# An antibody Fv against a Jiangella anatolica HNH/Endo VII nuclease toxin domain protein

The starting design is an antibody Fv set against an HNH/Endo VII superfamily nuclease toxins domain-containing protein from Jiangella anatolica. Nothing here has been made or assayed, so every structure and every effect on binding is a prediction.

Target, possibly one domain of the protein: MCGTPAPNLTPEGAGRSGAFNQAKRDSGVPTSMSPSRVLPNVNKRDKVQPGRRYEWDLPSAGGGTRTVVIRDDSKGHFWGPGNSQNRGPHFNTQDGGHYDY

Starting design: VH: QVQLVQSGAEVRKPGASVKVSCKASGDTSTDYVISWVRQAPGQGLEWMGGIDPSIDVTNYAQAFQGRVTITANESTSTAYMELSSLRSEDTAIYYCARSDTYDTGFDYWGAGTLVTVSS VL: DIQMTQSPSTLSASIGDRVTITCRASEGIHDLLAWYQQKPGKAPKLLIYKSPPGESGAPSRFSGSGSGTDFTLTISSLQPDDFATYYCQQFYYIPWTFGGGTKLEIK

HC and LC mark the heavy and light chains, numbered sequentially along each sequence and not by an antibody scheme. Residues with neither label belong to the target.

The heavy chain sits against a target helix carrying Arg16 and Phe20. HC Asp31 in CDR-H1 and HC Asp52 in CDR-H2 form salt bridges with Arg16, and HC Ser54 hydrogen-bonds to it. HC Ile55 lies against Arg16, Phe20 and Tyr54, while HC Val57 covers Phe20, Pro35 and Tyr54. From CDR-H3, HC Tyr102 reaches Ser74.

The light chain meets the target's strands and an adjoining loop. In CDR-L1, LC His30 rests on Asp46 and Val48, and LC Leu32 on Pro40 and Val48. In CDR-L3, LC Tyr92 contacts Pro40, LC Tyr93 contacts Leu39, and LC Trp96 lies along Arg52.

Each step changes the incumbent, the top-ranked design at that point, and is judged against it.

## CDR-H2 and the target helix

Step 1 makes HC S54E, and predicted affinity falls. The serine's hydrogen bond to Arg16 gives way to a salt bridge and side-chain packing, which looks like a good trade. But Arg16 already pairs with HC Asp31 and HC Asp52, so another carboxylate may add more crowding and desolvation cost than attraction.

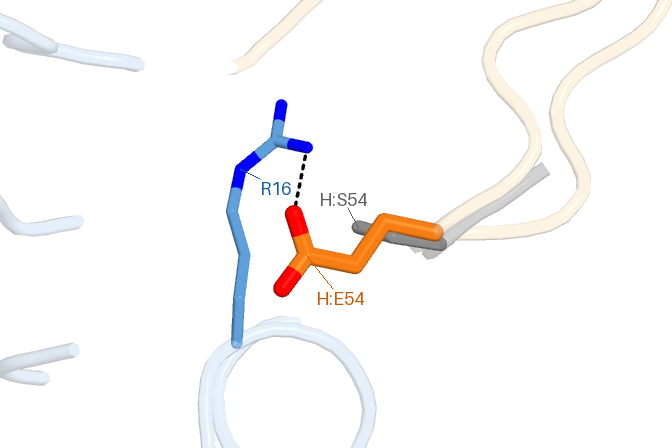
HC S54E beside target Arg16, with the old side chain gray, the new one orange and target residues blue. In every panel, a dashed line is a polar contact in that particular model; the text follows the consensus of the predictions, so the two can differ.

HC V57L, in step 2, scores level with the incumbent. Leucine covers Phe20, Pro35 and Tyr54 just as valine does, while HC Ile55 loses touch with Tyr54. The patch seems to accept a larger aliphatic side chain without rewarding it, and valine stays.

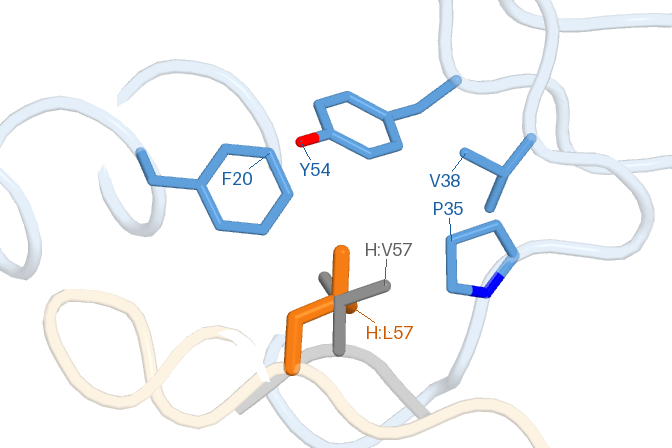
HC V57L with target Phe20, Pro35, Val38 and Tyr54.

Step 3 combines HC S54N, I55D and D103N, for a large predicted loss. The variant cannot be placed reliably on the target, so its contacts are unknown. HC Asp103 has no consistent partner to lose, whereas the other changes alter a hydrogen-bond partner of Arg16 and put a charge where isoleucine meets aromatic rings. That charge is a natural suspect, though this step cannot single it out.

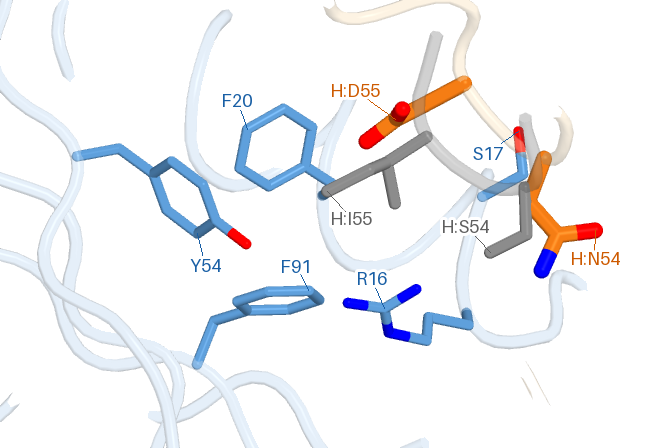
HC I55D and S54N, overlaid on the earlier design's pose, with target Arg16, Ser17, Phe20, Tyr54 and Phe91.

In step 4, HC I55S alone is predicted to destabilize the complex severely. Again no dependable binding mode emerges. Serine is too short and polar to replace isoleucine's contact with Arg16, Phe20 and Tyr54, which suggests that the pose relies on this packing.

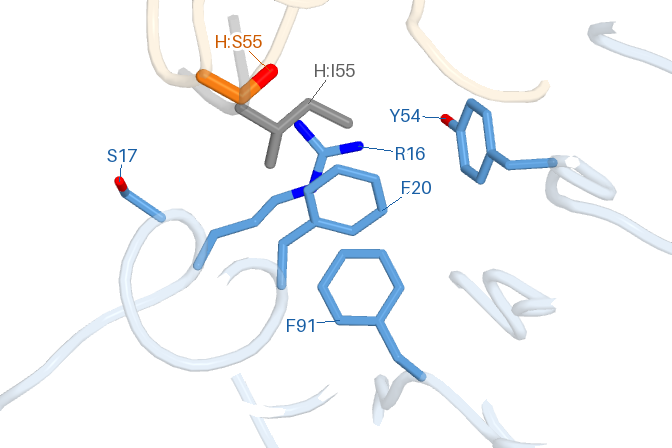
HC I55S, overlaid on the earlier design's pose, with target Arg16, Ser17, Phe20, Tyr54 and Phe91.

With HC D31L, S54D and V57A together, step 5 scores below the incumbent. The pose is uncertain, so I can only reason from the old contacts. Leucine cannot keep the salt bridge from HC Asp31 to Arg16, aspartate brings a charge to the serine's place, and alanine offers less surface to Phe20, Pro35 and Tyr54. Any of these could contribute, and the starting design remains the incumbent.

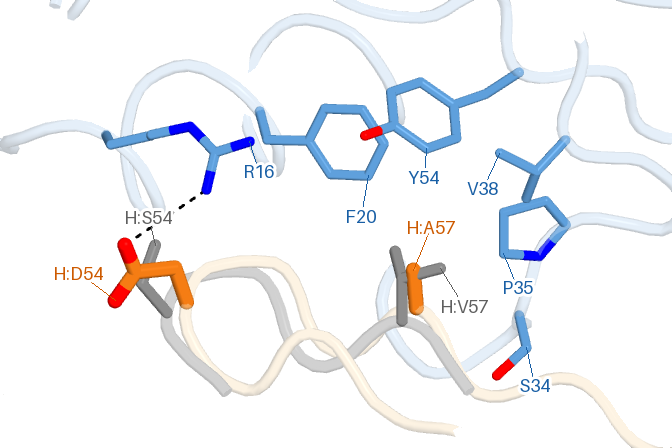
HC V57A and S54D with target Arg16, Phe20, Ser34, Pro35, Val38 and Tyr54.

## CDR-L1 and the surface around Pro40

Step 6, LC L32G, leaves predicted affinity essentially unchanged. Glycine gives up the leucine's contact with Pro40 and Val48. LC His30 also comes away from Val48, and HC Tyr102 from Ser74. The contacts do not explain why this costs so little, but they apparently matter less than those of HC Ile55. The leucine is retained.

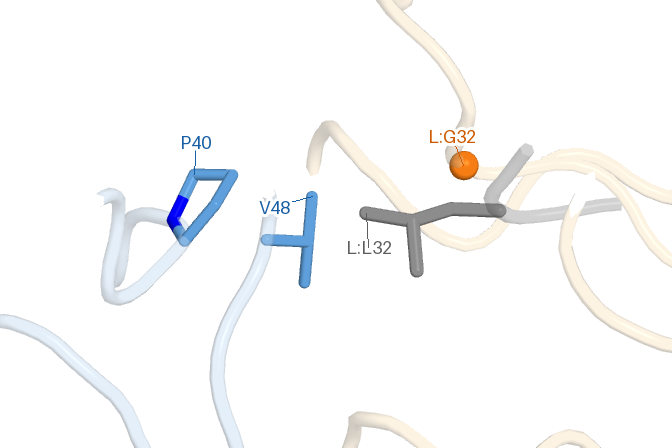
LC L32G with target Pro40 and Val48.

Step 7 brings HC D52S, HC Y102T and LC Y92K, and predicted affinity falls steeply. The model settles on no trustworthy pose. The changes remove a carboxylate that pairs with Arg16 and the rings that meet Ser74 and Pro40. Losing the salt bridge is a plausible cause, but the damage could come from either chain.

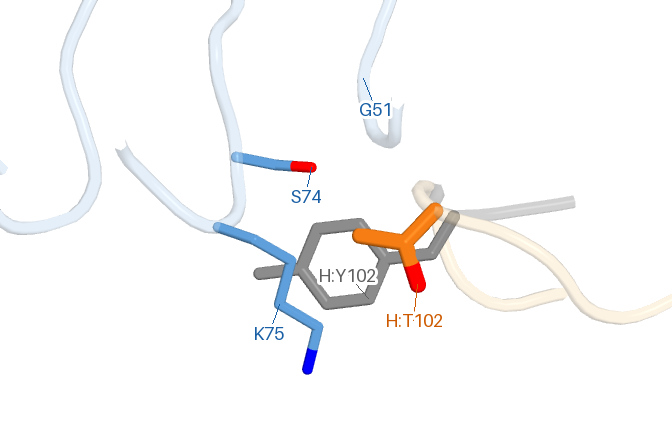
HC Y102T, overlaid on the earlier design's pose, with target Gly51, Ser74 and Lys75.

For LC H30Y, step 8, there is neither a predicted gain nor a loss. Tyrosine keeps the histidine's contact with Asp46 and Val48, extends to Val42 and hydrogen-bonds to Asp46. A ring with a hydroxyl suits this loop of valines and an acid, yet the richer contacts bring no advantage here, and the change is not adopted.

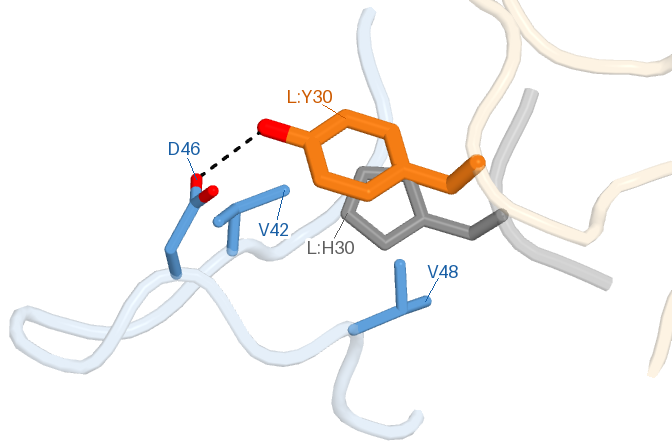
LC H30Y with target Val42, Asp46 and Val48.

Step 9 joins LC H30Y to HC T58N and LC I94V, and scores about even with the incumbent. The tyrosine behaves as before. HC Asn58 hydrogen-bonds to Ser34, which threonine only grazes, and LC Val94 settles against Val38 more fully than isoleucine does. Exposed hydrogen bonds compete with water, which may be part of why so little follows. None of these changes is kept.

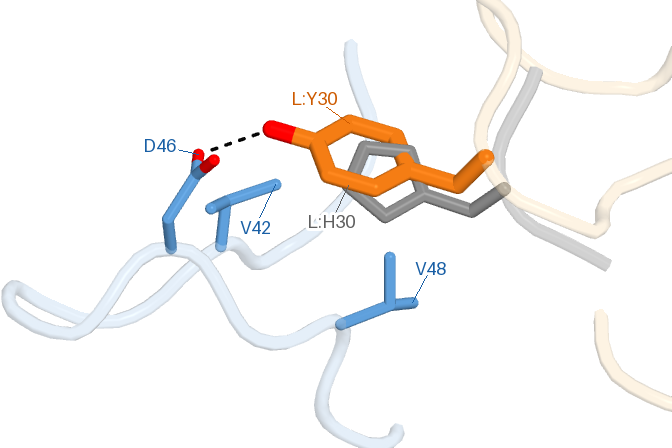
LC H30Y with target Val42, Asp46 and Val48.

## CDR-H2 and CDR-L3

HC I55M, step 10, scores far below the incumbent. Methionine is hydrophobic and close to isoleucine in volume, yet the complex loses its well-defined pose. Taken with the serine result, this suggests that the site formed by Arg16, Phe20 and Tyr54 needs a particular shape as well as nonpolar character. Isoleucine is compact and branched near the backbone, whereas methionine is long and flexible.

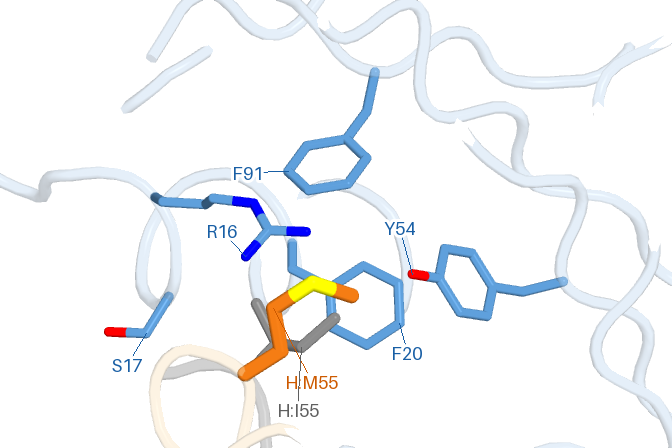
HC I55M with target Arg16, Ser17, Phe20, Tyr54 and Phe91.

Step 11 makes LC Y93P, which is predicted to stabilize the complex. The tyrosine's contact with Leu39 disappears and proline makes no lasting contact of its own, so direct packing does not account for the gain. Proline restricts the backbone and may hold CDR-L3 in a useful conformation. This variant becomes the incumbent, and in its model LC His30 hydrogen-bonds to Asp46.

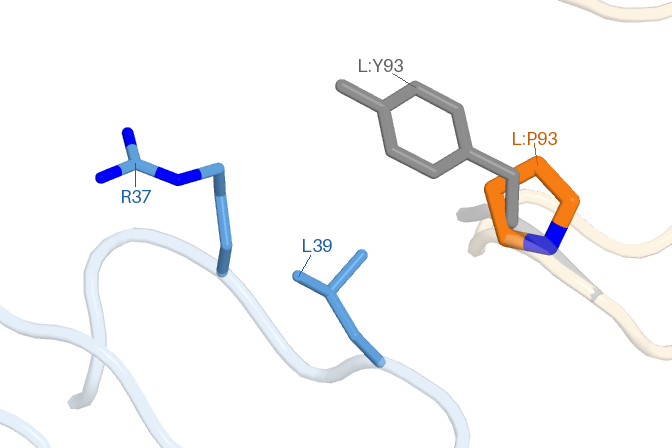
LC Y93P with target Arg37 and Leu39.

A large predicted loss follows HC I55K, HC V57L and LC L32F in step 12. No convincing placement is found. Leucine at HC 57 is tolerated alone in the starting design, and the effect of phenylalanine near Pro40 and Val48 is not isolated. Lysine is the likeliest cause, since it replaces the sensitive isoleucine with a flexible, positive side chain next to Arg16.

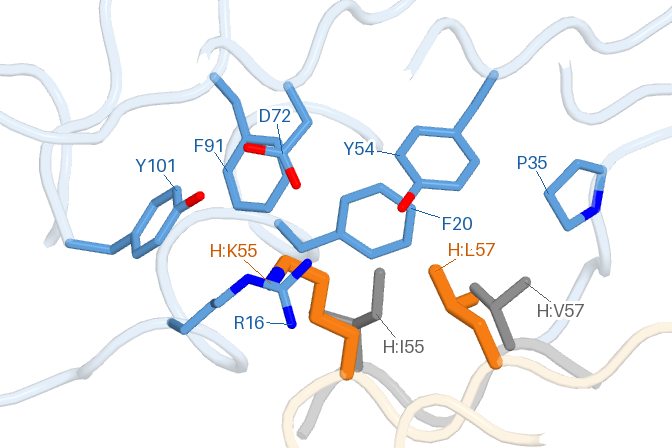
HC I55K and V57L, overlaid on the earlier design's pose, with target Arg16, Phe20, Pro35, Tyr54, Asp72, Phe91 and Tyr101.

Step 13 tries HC S54A, HC D103Q and LC Y92R, and is predicted to destabilize the complex strongly. Alanine cannot keep the serine's hydrogen bond and only brushes Arg16 and Ser17. HC Gln103 trades a glancing contact with Pro50 for one with Arg52. LC Arg92 still lies on Pro40, but LC His30 loses its hydrogen bond to Asp46. The missing bonds may matter, as may a more positive binder facing an arginine-bearing surface. The proline variant remains the incumbent.

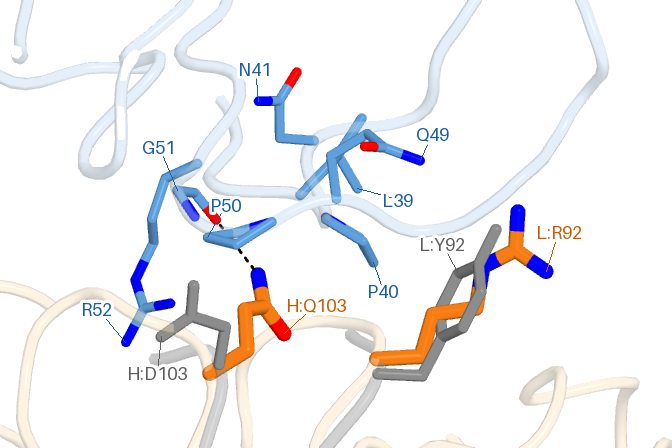
LC Y92R and HC D103Q with target Leu39, Pro40, Asn41, Gln49, Pro50, Gly51 and Arg52.

Predicted affinity rises in step 14, with HC D52E, LC H30Y and LC Y92S. The longer HC Glu52 preserves the salt bridge to Arg16 and gains a hydrogen bond to Tyr54, though it comes near the like charge of Asp72. LC Tyr30 keeps the hydrogen bond to Asp46 and the contact with Val48, and spreads onto Pro40 and Val42. LC Ser92 only skims Val38, Pro40 and Arg52.

Shrinking LC 92 may let LC Tyr30 take over Pro40, which it does not reach in steps 8 and 9. That is an inference, and the gain belongs to the set as a whole. All three changes enter the new incumbent.

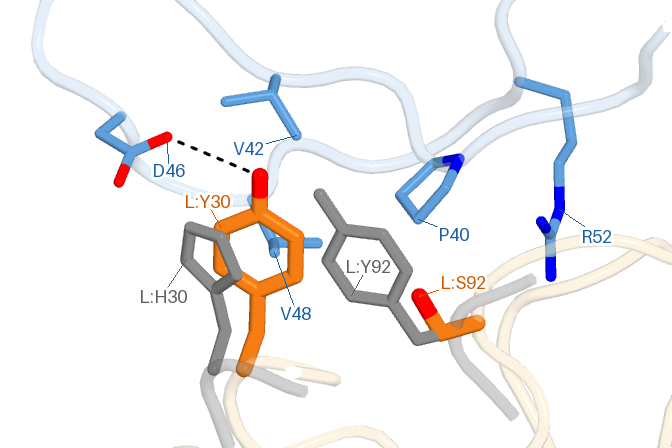
LC H30Y and Y92S with target Pro40, Val42, Asp46, Val48 and Arg52.

## CDR-H3 and the target strands

Step 15 combines HC Y102W, LC G54L and LC I94L, with no clear shift in predicted affinity. HC Tyr102 by now only grazes Arg52, whereas tryptophan lies across Val38, Arg52 and Tyr54 and makes a hydrogen bond involving the backbone with Arg52. LC Leu94 keeps the packing and backbone-to-backbone hydrogen bond that isoleucine has with Val38 in the incumbent. LC 54, in CDR-L2, stays clear of the target. HC Asp31 loses its packing against Arg16, perhaps offsetting the tryptophan, and the incumbent stands.

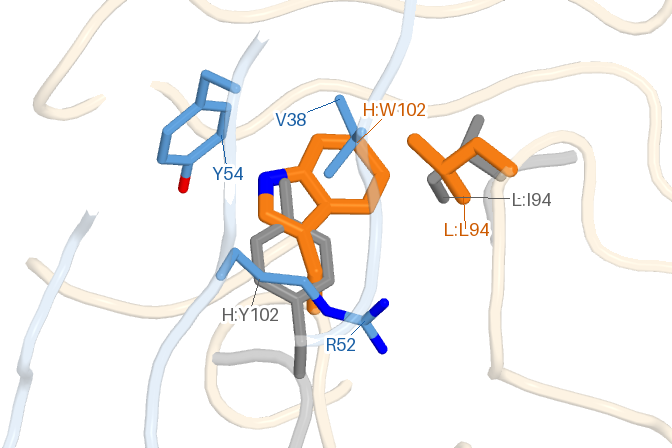
HC Y102W and LC I94L with target Val38, Arg52 and Tyr54.

HC S99A, in step 16, ties with the incumbent. Neither side chain engages the target consistently, and the hydroxyl seems to matter little to the shape of CDR-H3. Serine stays.

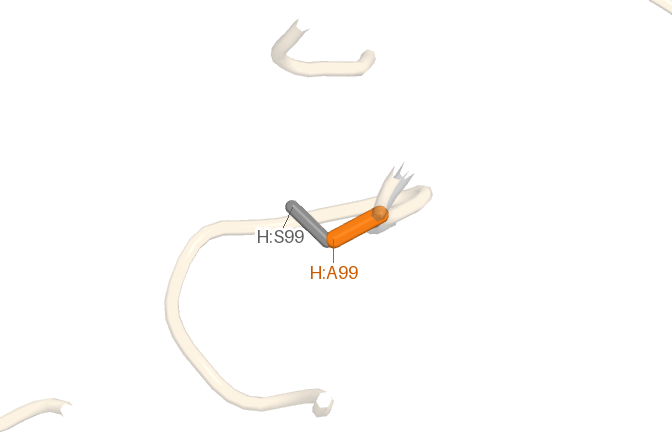
HC S99A, with no target residue near enough to draw.

## The interface as a whole

The best design is the incumbent from step 14, carrying HC D52E and LC H30Y, Y92S and Y93P. It scores far above the start, although its predicted interface is only moderately confident.

Final design: VH: QVQLVQSGAEVRKPGASVKVSCKASGDTSTDYVISWVRQAPGQGLEWMGGIEPSIDVTNYAQAFQGRVTITANESTSTAYMELSSLRSEDTAIYYCARSDTYDTGFDYWGAGTLVTVSS VL: DIQMTQSPSTLSASIGDRVTITCRASEGIYDLLAWYQQKPGKAPKLLIYKSPPGESGAPSRFSGSGSGTDFTLTISSLQPDDFATYYCQQFSPIPWTFGGGTKLEIK

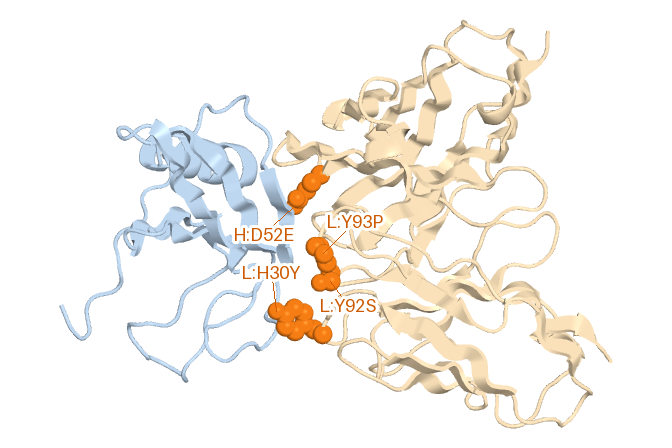
The final complex, with the target pale blue, the binder pale orange and side chains that differ from the start as orange spheres.

The predictions favor a heavy chain fitted closely around Arg16, Phe20 and Tyr54. Isoleucine at HC 55 is the clearest requirement, since even methionine brings a large predicted loss. Arg16 is served by acids at HC 31 and 52, with glutamate at 52 also reaching Tyr54, and by a small, neutral hydrogen-bonding serine at HC 54. Valine or leucine suits HC 57.

On the light chain, they favor proline at LC 93 and, as a set with HC Glu52, tyrosine at LC 30 and serine at LC 92. An aliphatic residue at LC 94 lies against Val38, while LC Leu32 covers Pro40 and Val48 but appears dispensable in the starting design.

They argue against replacing HC Ile55 or adding another acid at HC 54. Removing the acids that pair with Arg16 and placing a positive charge at LC 92 also look risky, though both are seen only alongside other changes. Extra contacts at the rim, on their own, earn no predicted gain.